# Side-chain changes in a minibinder against a glutathione S-transferase

The surface that this 84-residue minibinder covers on its target, a glutathione S-transferase from Pentapetalae, consists of helices and adjoining loops that mix hydrophobic and charged side chains. All structures and effects described here are predictions from models, and none has been checked by experiment.

Target sequence: MGKEVKVLGAWPSPFVMRPRIALHLKSIEYDFIEETMQPKSELLLKSNPVHKKIPVLLHNDKPVCESLIIVQYIDEAFSSGPSILPSDPYDRAIQRFWAAYIDDKEL

Starting binder: MSEEELAKLFNEAVNSNGKFFALLDKILAEFKKFPSEGGSFEDMKDFFKKALKKVKKEKKSELLEKALEFIVEELEEMIKKEKQ

Here is the predicted structure of the unmutated complex.
């Protein structure tokens, strides 16, 4: 029986660090499951069958994929911790736009 | 990355609750560059320690302070693993 929260990832990866930082900001304990990617583990393939990529968040064994989606999930699921995204819908949309832009153009 | 560029990232963090993801990605992009530029985990740690000192001095972003502290702690752990 593992912790409520697990992260499938590899160090160092900016995409994997993003959800790890988010969990740290929320003071959420988690298990980090290091993936070698050669071969990809059965857990990874089961948890993200579409893209077969890390990071993957497992929350009570339910997978959440895609780094930015994972951070949004963490912010919403652990709402008692400090807010990561702005609460105003427009500001929230603008931040999500710029994060997606940077993923596409910078990383 | 120069200290001047880092100072600009600090100012963006301070002024941009709504831009936290974008700024975090810029900081992490610098993290990605260190291995390709011949830097060590110790060099990366020193870089992020300097960033942390400046953010603490400005006292404008608790979230950025915690993020930088986490990065430094992770780099310390990686350095320990290299010595084993």
């Amino acid at each position: 029986m593992g912790k409520e929260v697990k992260v499938l990832g590899a160090w160092p990866s900016p995409f994997v660090m993003r959800p790890r930082i988010a969990l740290h900001l929320k003071s959420i304990e988690y298990d980090f499951i290091e993936e070698t990617m050669q071969p990809k583990s059965e857990l990874l393939l089961k948890s993200n069958p579409v893209h077969k990529k890390i990071p993957v968040l497992l929350h009570n064994d339910k997978p959440v994929c895609e780094s930015l989606i994972i951070v949004q999930y963490i912010d919403e699921a652990f709402s008692s911790g400090p807010s990561i995204l702005p609460s105003d819908p427009y500001d929230r949309a603008i931040q999500r736009f710029w994060a997606a832009y940077i993923d596409d153009k910078e990383l | 990355m120069s200290e001047e560029e880092l100072a600009k990232l600090f100012n963006e963090a301070v002024n941009s609750n709504g831009k936290f993801f974008a700024l975090l990605d810029k900081i992490l992009a610098e993290f990605k560059k260190f291995p390709s530029e011949g830097g060590s985990f110790e060099d990366m740690k020193d870089f992020f320690k300097k960033a942390l000192k400046k953010v603490k001095k400005e006292k404008k972003s608790e979230l950025l302070e915690k993020a930088l502290e986490f990065i430094v702690e992770e780099l310390e752990e990686m350095i320990k693993k290299e010595k084993q």

Binder helix 2 runs from target Gln95 and Ile84, past Arg18, to Trp11, while helix 4 lies against target Leu25, Ile21, Arg20 and Trp11. Each candidate alters the parent, meaning the best binder so far, and replaces it only if predicted to be better.

## 1. Lys53 to Glu

Lys53, in helix 3, has no persistent contact with the target. The substitution is predicted to be neutral for affinity. Glu53 also stays clear of the target, which probably explains why charge reversal is tolerated, even though binder Phe21 loses target Ile84.

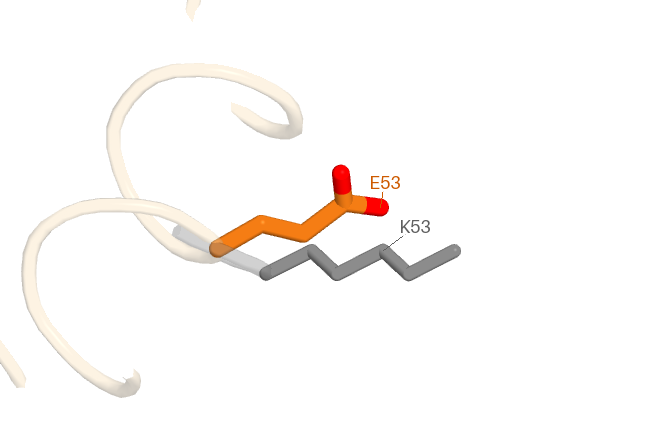
Lys53 to Glu, with the old side chain gray and the new orange; target residues, blue in other close-ups, are too distant to appear. Throughout, dashed lines are the polar contacts of just the one model drawn; the text counts only contacts that most of the models share.

## 2. Glu74 to Tyr

Glu74, in helix 4, rests against target Trp11 and forms a salt bridge with target Arg20. The variant is predicted to bind less strongly than the parent. It cannot be placed reliably on the target, so loss of the charge pair is only a plausible explanation.

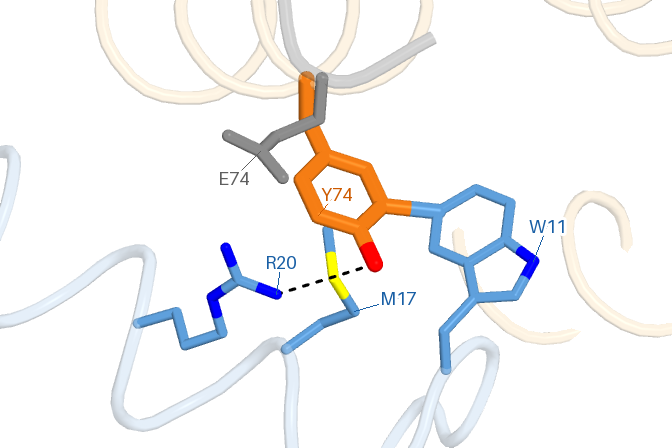
Glu74 to Tyr, beside target Trp11, Met17 and Arg20.

## 3. Phe21 to Leu and Pro35 to Tyr

In helix 2, Phe21 sits among target Val71, Ile84, Leu85, Gln95 and Ala99, while Pro35 has no regular partner. The candidate's affinity is estimated to be higher than the parent's, and both changes are carried forward.

Leu21 retains target Leu85 and Ala99, and Tyr35 reaches target Pro12. Leucine may fit the largely hydrophobic patch more comfortably, or the tyrosine ring may add useful packing against proline; their contributions cannot be separated.

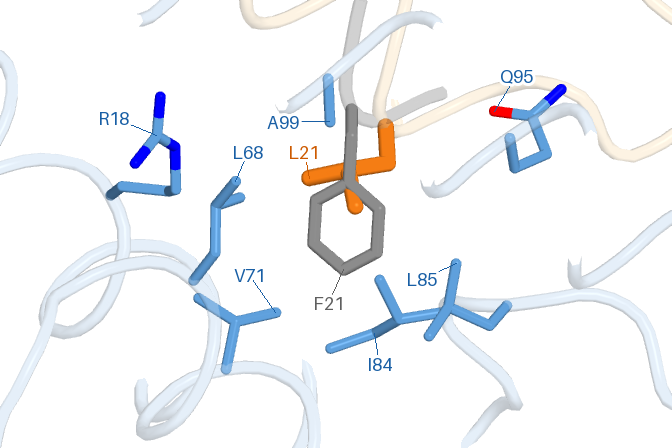
Phe21 to Leu, among target residues including Val71, Ile84, Leu85, Gln95 and Ala99.

## 4. Ala67 to Tyr

Ala67, in helix 4, only grazes target Ile21 and Leu25. With tyrosine, the modelled association deteriorates sharply. No dependable bound arrangement emerges, but a likely reading is that the ring cannot fit where a methyl group did.

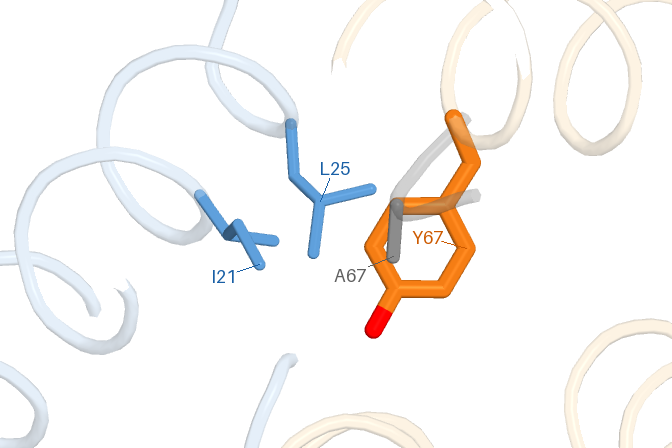
Ala67 to Tyr, beside target Ile21 and Leu25.

## 5. Leu21 to Val and Leu28 to Phe

In helix 2, Leu21 contacts target Leu85 and Ala99, and Leu28 contacts target Met17 and Ile21. Together, the changes are predicted to hurt.

Val21 keeps only target Leu85, Phe28 moves onto target Pro14 and Arg18, and binder Lys26 leaves target Ile102. Valine's shorter reach and lower helix propensity could be responsible, as could the bulk of phenylalanine.

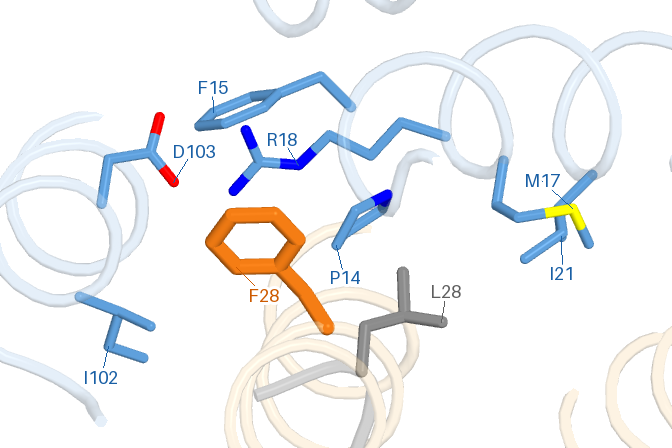
Leu28 to Phe, among target residues including Pro14, Met17, Arg18 and Ile21.

## 6. Leu63 to Tyr

Leu63, in helix 4, lies against target Leu25 and Pro82. The substitution leaves computed affinity about the same, so leucine stays.

The binder shifts, placing Tyr63 against target Gly81 and Pro82. Binder Phe20 gains target Pro82 and a backbone hydrogen bond with Ile84, and binder Leu21 reaches target Leu68. Losses, including the salt bridge from binder Asp25 to target Arg18, appear to offset these gains.

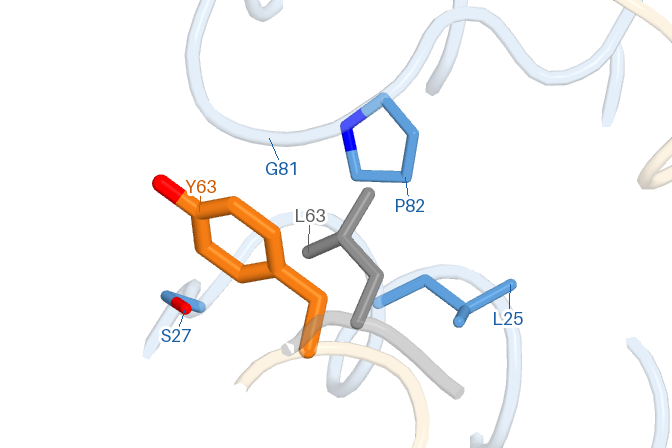
Leu63 to Tyr near target Leu25, Gly81 and Pro82, with the parent superposed on the new pose.

## 7. Leu28 to Glu

Leu28 makes nonpolar contacts with target Met17 and Ile21. The variant's estimated affinity is close to the parent's.

Glu28 still touches target Met17, forms a salt bridge with Arg18 and hydrogen-bonds to the backbone of both. Among other rearrangements, binder Phe31 exchanges target Trp11 and Pro12 for Pro14. The polar bonds may only repay the cost of removing a carboxylate from water.

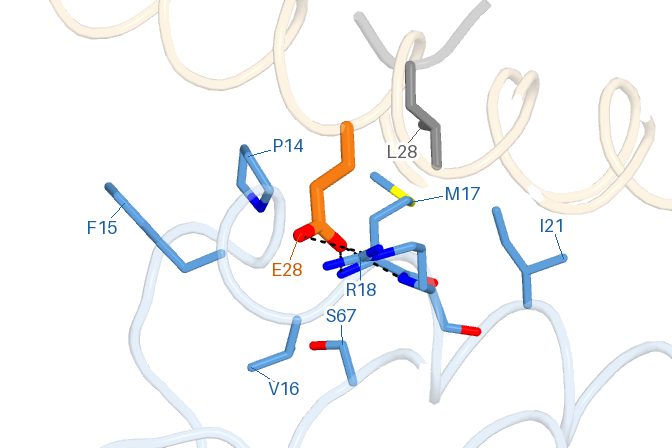
Leu28 to Glu, among target residues including Met17, Arg18 and Ile21.

## 8. Lys26 to Gln and Glu74 to Ile

Lys26, in helix 2, leans on target Ile102, and Glu74 pairs with target Arg20. With both replaced, the predicted association weakens.

Gln26 scarcely reaches target Ile102, and Ile74 meets target Met17 but cannot form a salt bridge. Losing that bridge would also fit the Tyr74 result, although neither change is isolated here.

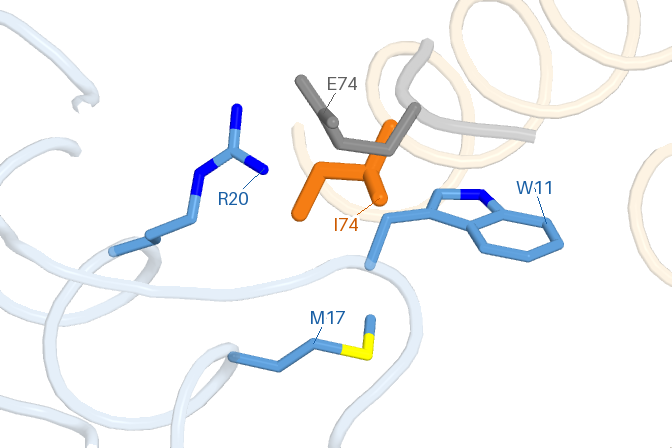
Glu74 to Ile, beside target Trp11, Met17 and Arg20.

## 9. Leu24 to Arg and Lys26 to Ala

Leu24, in helix 2, covers target Ile21, while Lys26 touches target Ile102. In the model, this pair of changes seems to hurt.

Arg24 keeps target Ile21 but brings its positive charge close to target Arg18, and Ala26 only brushes target Ile102. Repulsion, reduced packing or both may be responsible.

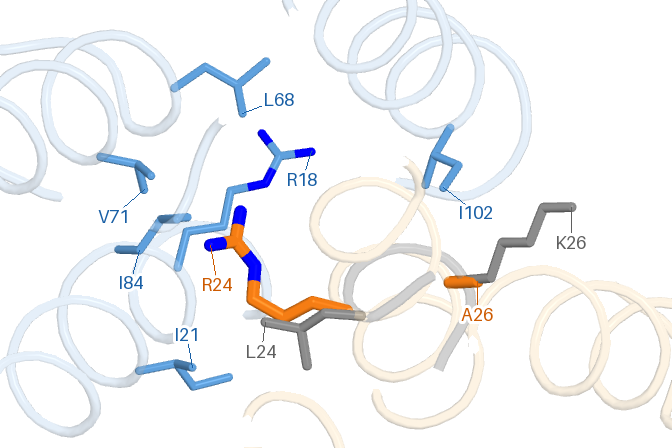
Leu24 to Arg and Lys26 to Ala, among target residues including Arg18, Ile21 and Ile102.

## 10. Lys19 to His and Ile71 to Trp

Lys19, in helix 2, lightly touches target Gln95, and Ile71, in helix 4, meets target Ile21. The substitutions are predicted to be neutral for affinity, and neither is kept.

His19 contacts target Asp91 and Gln95, and Trp71 spreads over target Trp11, Met17 and Arg20. Binder helix 1 also gains contacts, but binder Phe31 and Lys26 lose packing, suggesting an even exchange.

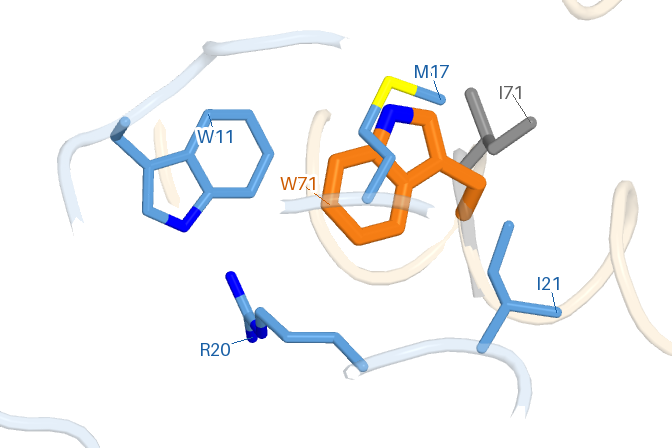
Ile71 to Trp, beside target Trp11, Met17, Arg20 and Ile21.

## 11. Lys32 to Ile

Lys32, in helix 2, lies against target Pro14 and Leu107 and hydrogen-bonds to the latter's backbone. The variant is expected to bind less strongly than the parent.

Ile32 contacts target Pro12, Ser13 and Pro14, but its side chain cannot donate a hydrogen bond. That loss, with reduced packing by binder Asp25 and Phe31, probably outweighs the new contacts.

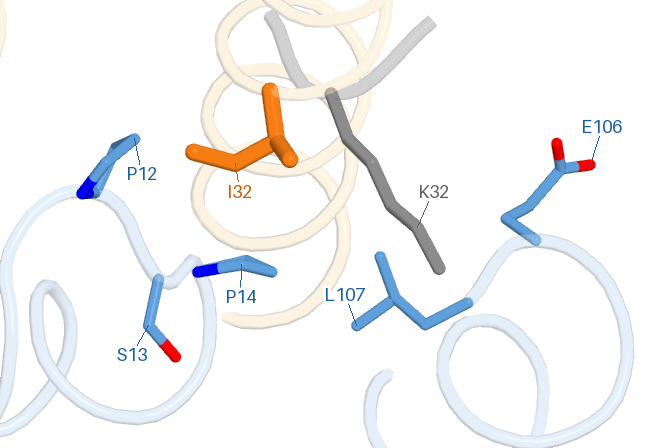
Lys32 to Ile, beside target Pro12, Ser13, Pro14, Glu106 and Leu107.

## 12. Met78 to Lys

Met78, in helix 4, rests on target Trp11. The variant's affinity is estimated to be far higher, and it becomes the parent.

Lys78 rests on the same residue, so the contacts alone do not explain the gain. Lysine could lay its aliphatic stem along the indole while adding a cation–π attraction, but this remains an inference.

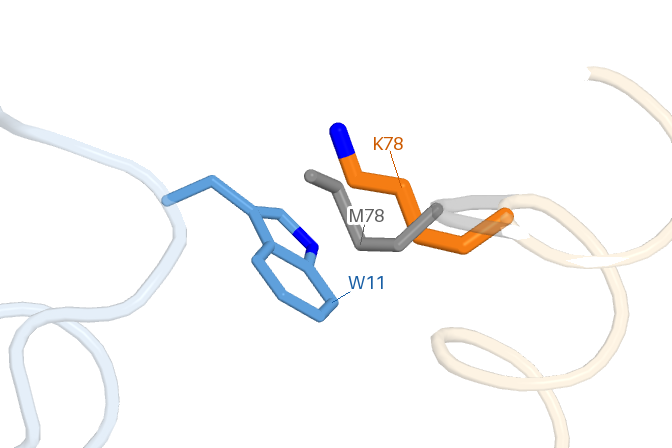
Met78 to Lys, beside target Trp11.

## 13. Leu63 to Phe

Leu63 still spans target Leu25 and Pro82. With phenylalanine, the computed association deteriorates.

Phe63 keeps only target Leu25, and binder Ile71 loses target Ile21. Since tyrosine is tolerated in an earlier parent, ring size alone is an unlikely cause. Contact with target Pro82, shared by leucine and tyrosine, may matter more.

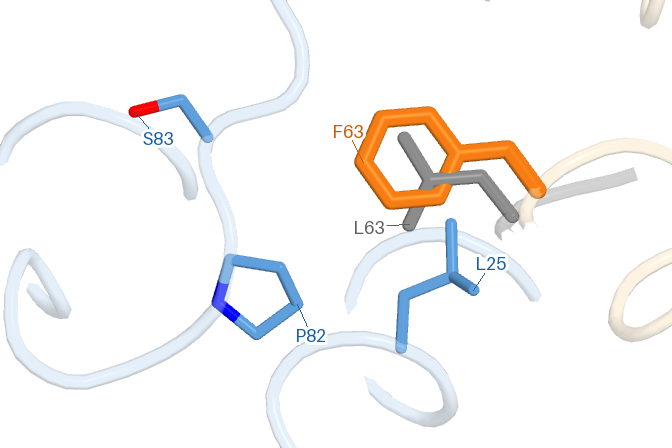
Leu63 to Phe, beside target Leu25, Pro82 and Ser83.

## 14. Phe10 to Met

Phe10, in helix 1, makes no lasting contact with the target. The change is predicted to do essentially nothing. Met10 makes none either, so the exchange of nonpolar side chains probably leaves the interface undisturbed.

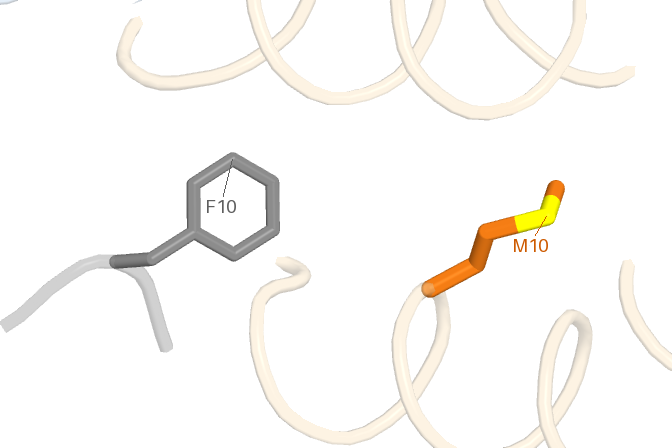
Phe10 to Met, with the parent superposed on the new pose and no target residue near enough to draw.

## 15. Lys45 to Arg and Lys66 to Arg

Lys45, in helix 3, has no consistent target partner, whereas Lys66, in helix 4, touches target Leu25. The substitutions are neutral for predicted affinity, and both lysines stay.

Arg45 remains unengaged. Arg66 keeps the packing and adds hydrogen bonds to the backbone of target His24 and Leu25, which perhaps merely replace bonds to water.

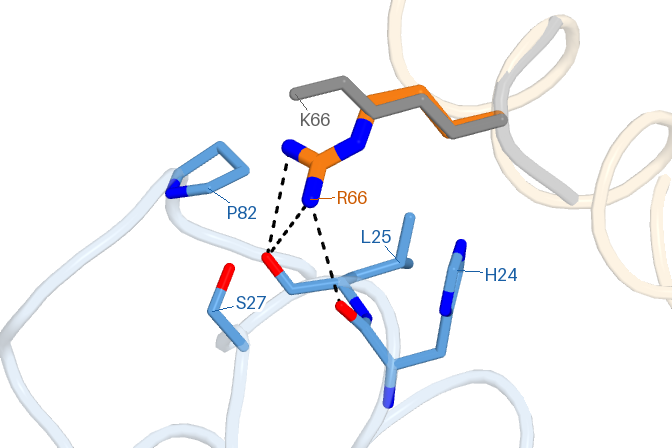
Lys66 to Arg, beside target His24, Leu25, Ser27 and Pro82.

## 16. Ala22 to Gly and Lys78 to Asn

Ala22, in helix 2, skims target Gln95, Trp98 and Ile102, and Lys78 lies on target Trp11. The variant is modelled as binding less strongly than the parent.

Gly22 has no stable target contact, while Asn78 still touches target Trp11. Binder Lys26 loses a salt bridge to target Glu106, and binder Tyr35 leaves target Trp11. Glycine may loosen the helix, and asparagine lacks lysine's reach and charge; either could contribute.

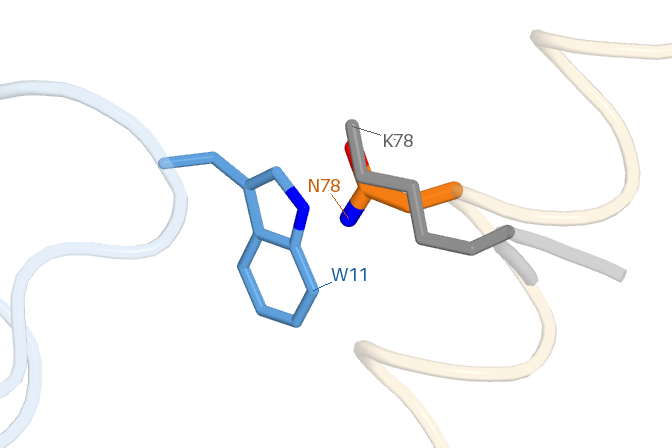
Lys78 to Asn, beside target Trp11.

## The resulting design and what the target favors

The best design is candidate 12, which carries Phe21 to Leu, Pro35 to Tyr and Met78 to Lys. It is predicted to bind far better than the starting binder, and its interface is modelled with confidence.

Final binder: MSEEELAKLFNEAVNSNGKFLALLDKILAEFKKFYSEGGSFEDMKDFFKKALKKVKKEKKSELLEKALEFIVEELEEKIKKEKQ

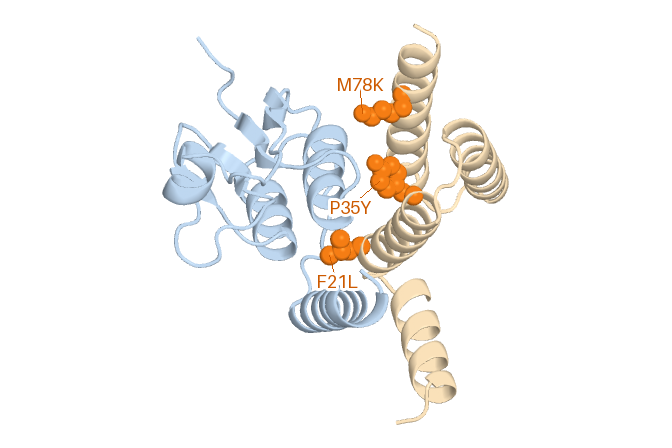
The final complex, with the target pale blue, the binder pale orange and the side chains that differ from the start as orange spheres.

The predictions favor an interface carried by binder helices 2 and 4. Binder Phe20, Leu24, Leu63, Phe70 and Ile71 supply hydrophobic cover around target Ile21 and Leu25, beside a small residue at binder position 67. Binder Leu21 and Tyr35 are favored as a pair, and position 28 accepts leucine or glutamate. Around this core, the preferred binder has an acid at 74 facing target Arg20, a lysine at 32 reaching the backbone of target Leu107 and, most markedly, a lysine at 78 against target Trp11.

The same predictions argue against a bulky ring at binder position 67, phenylalanine at 63, and hydrophobic replacements at 32 or 74. Valine at 21, glycine at 22, arginine at 24, shorter residues at 26, phenylalanine at 28 and asparagine at 78 are suspect only from paired changes. The changes away from the interface bring no predicted benefit, and added contacts count for little when they displace existing ones.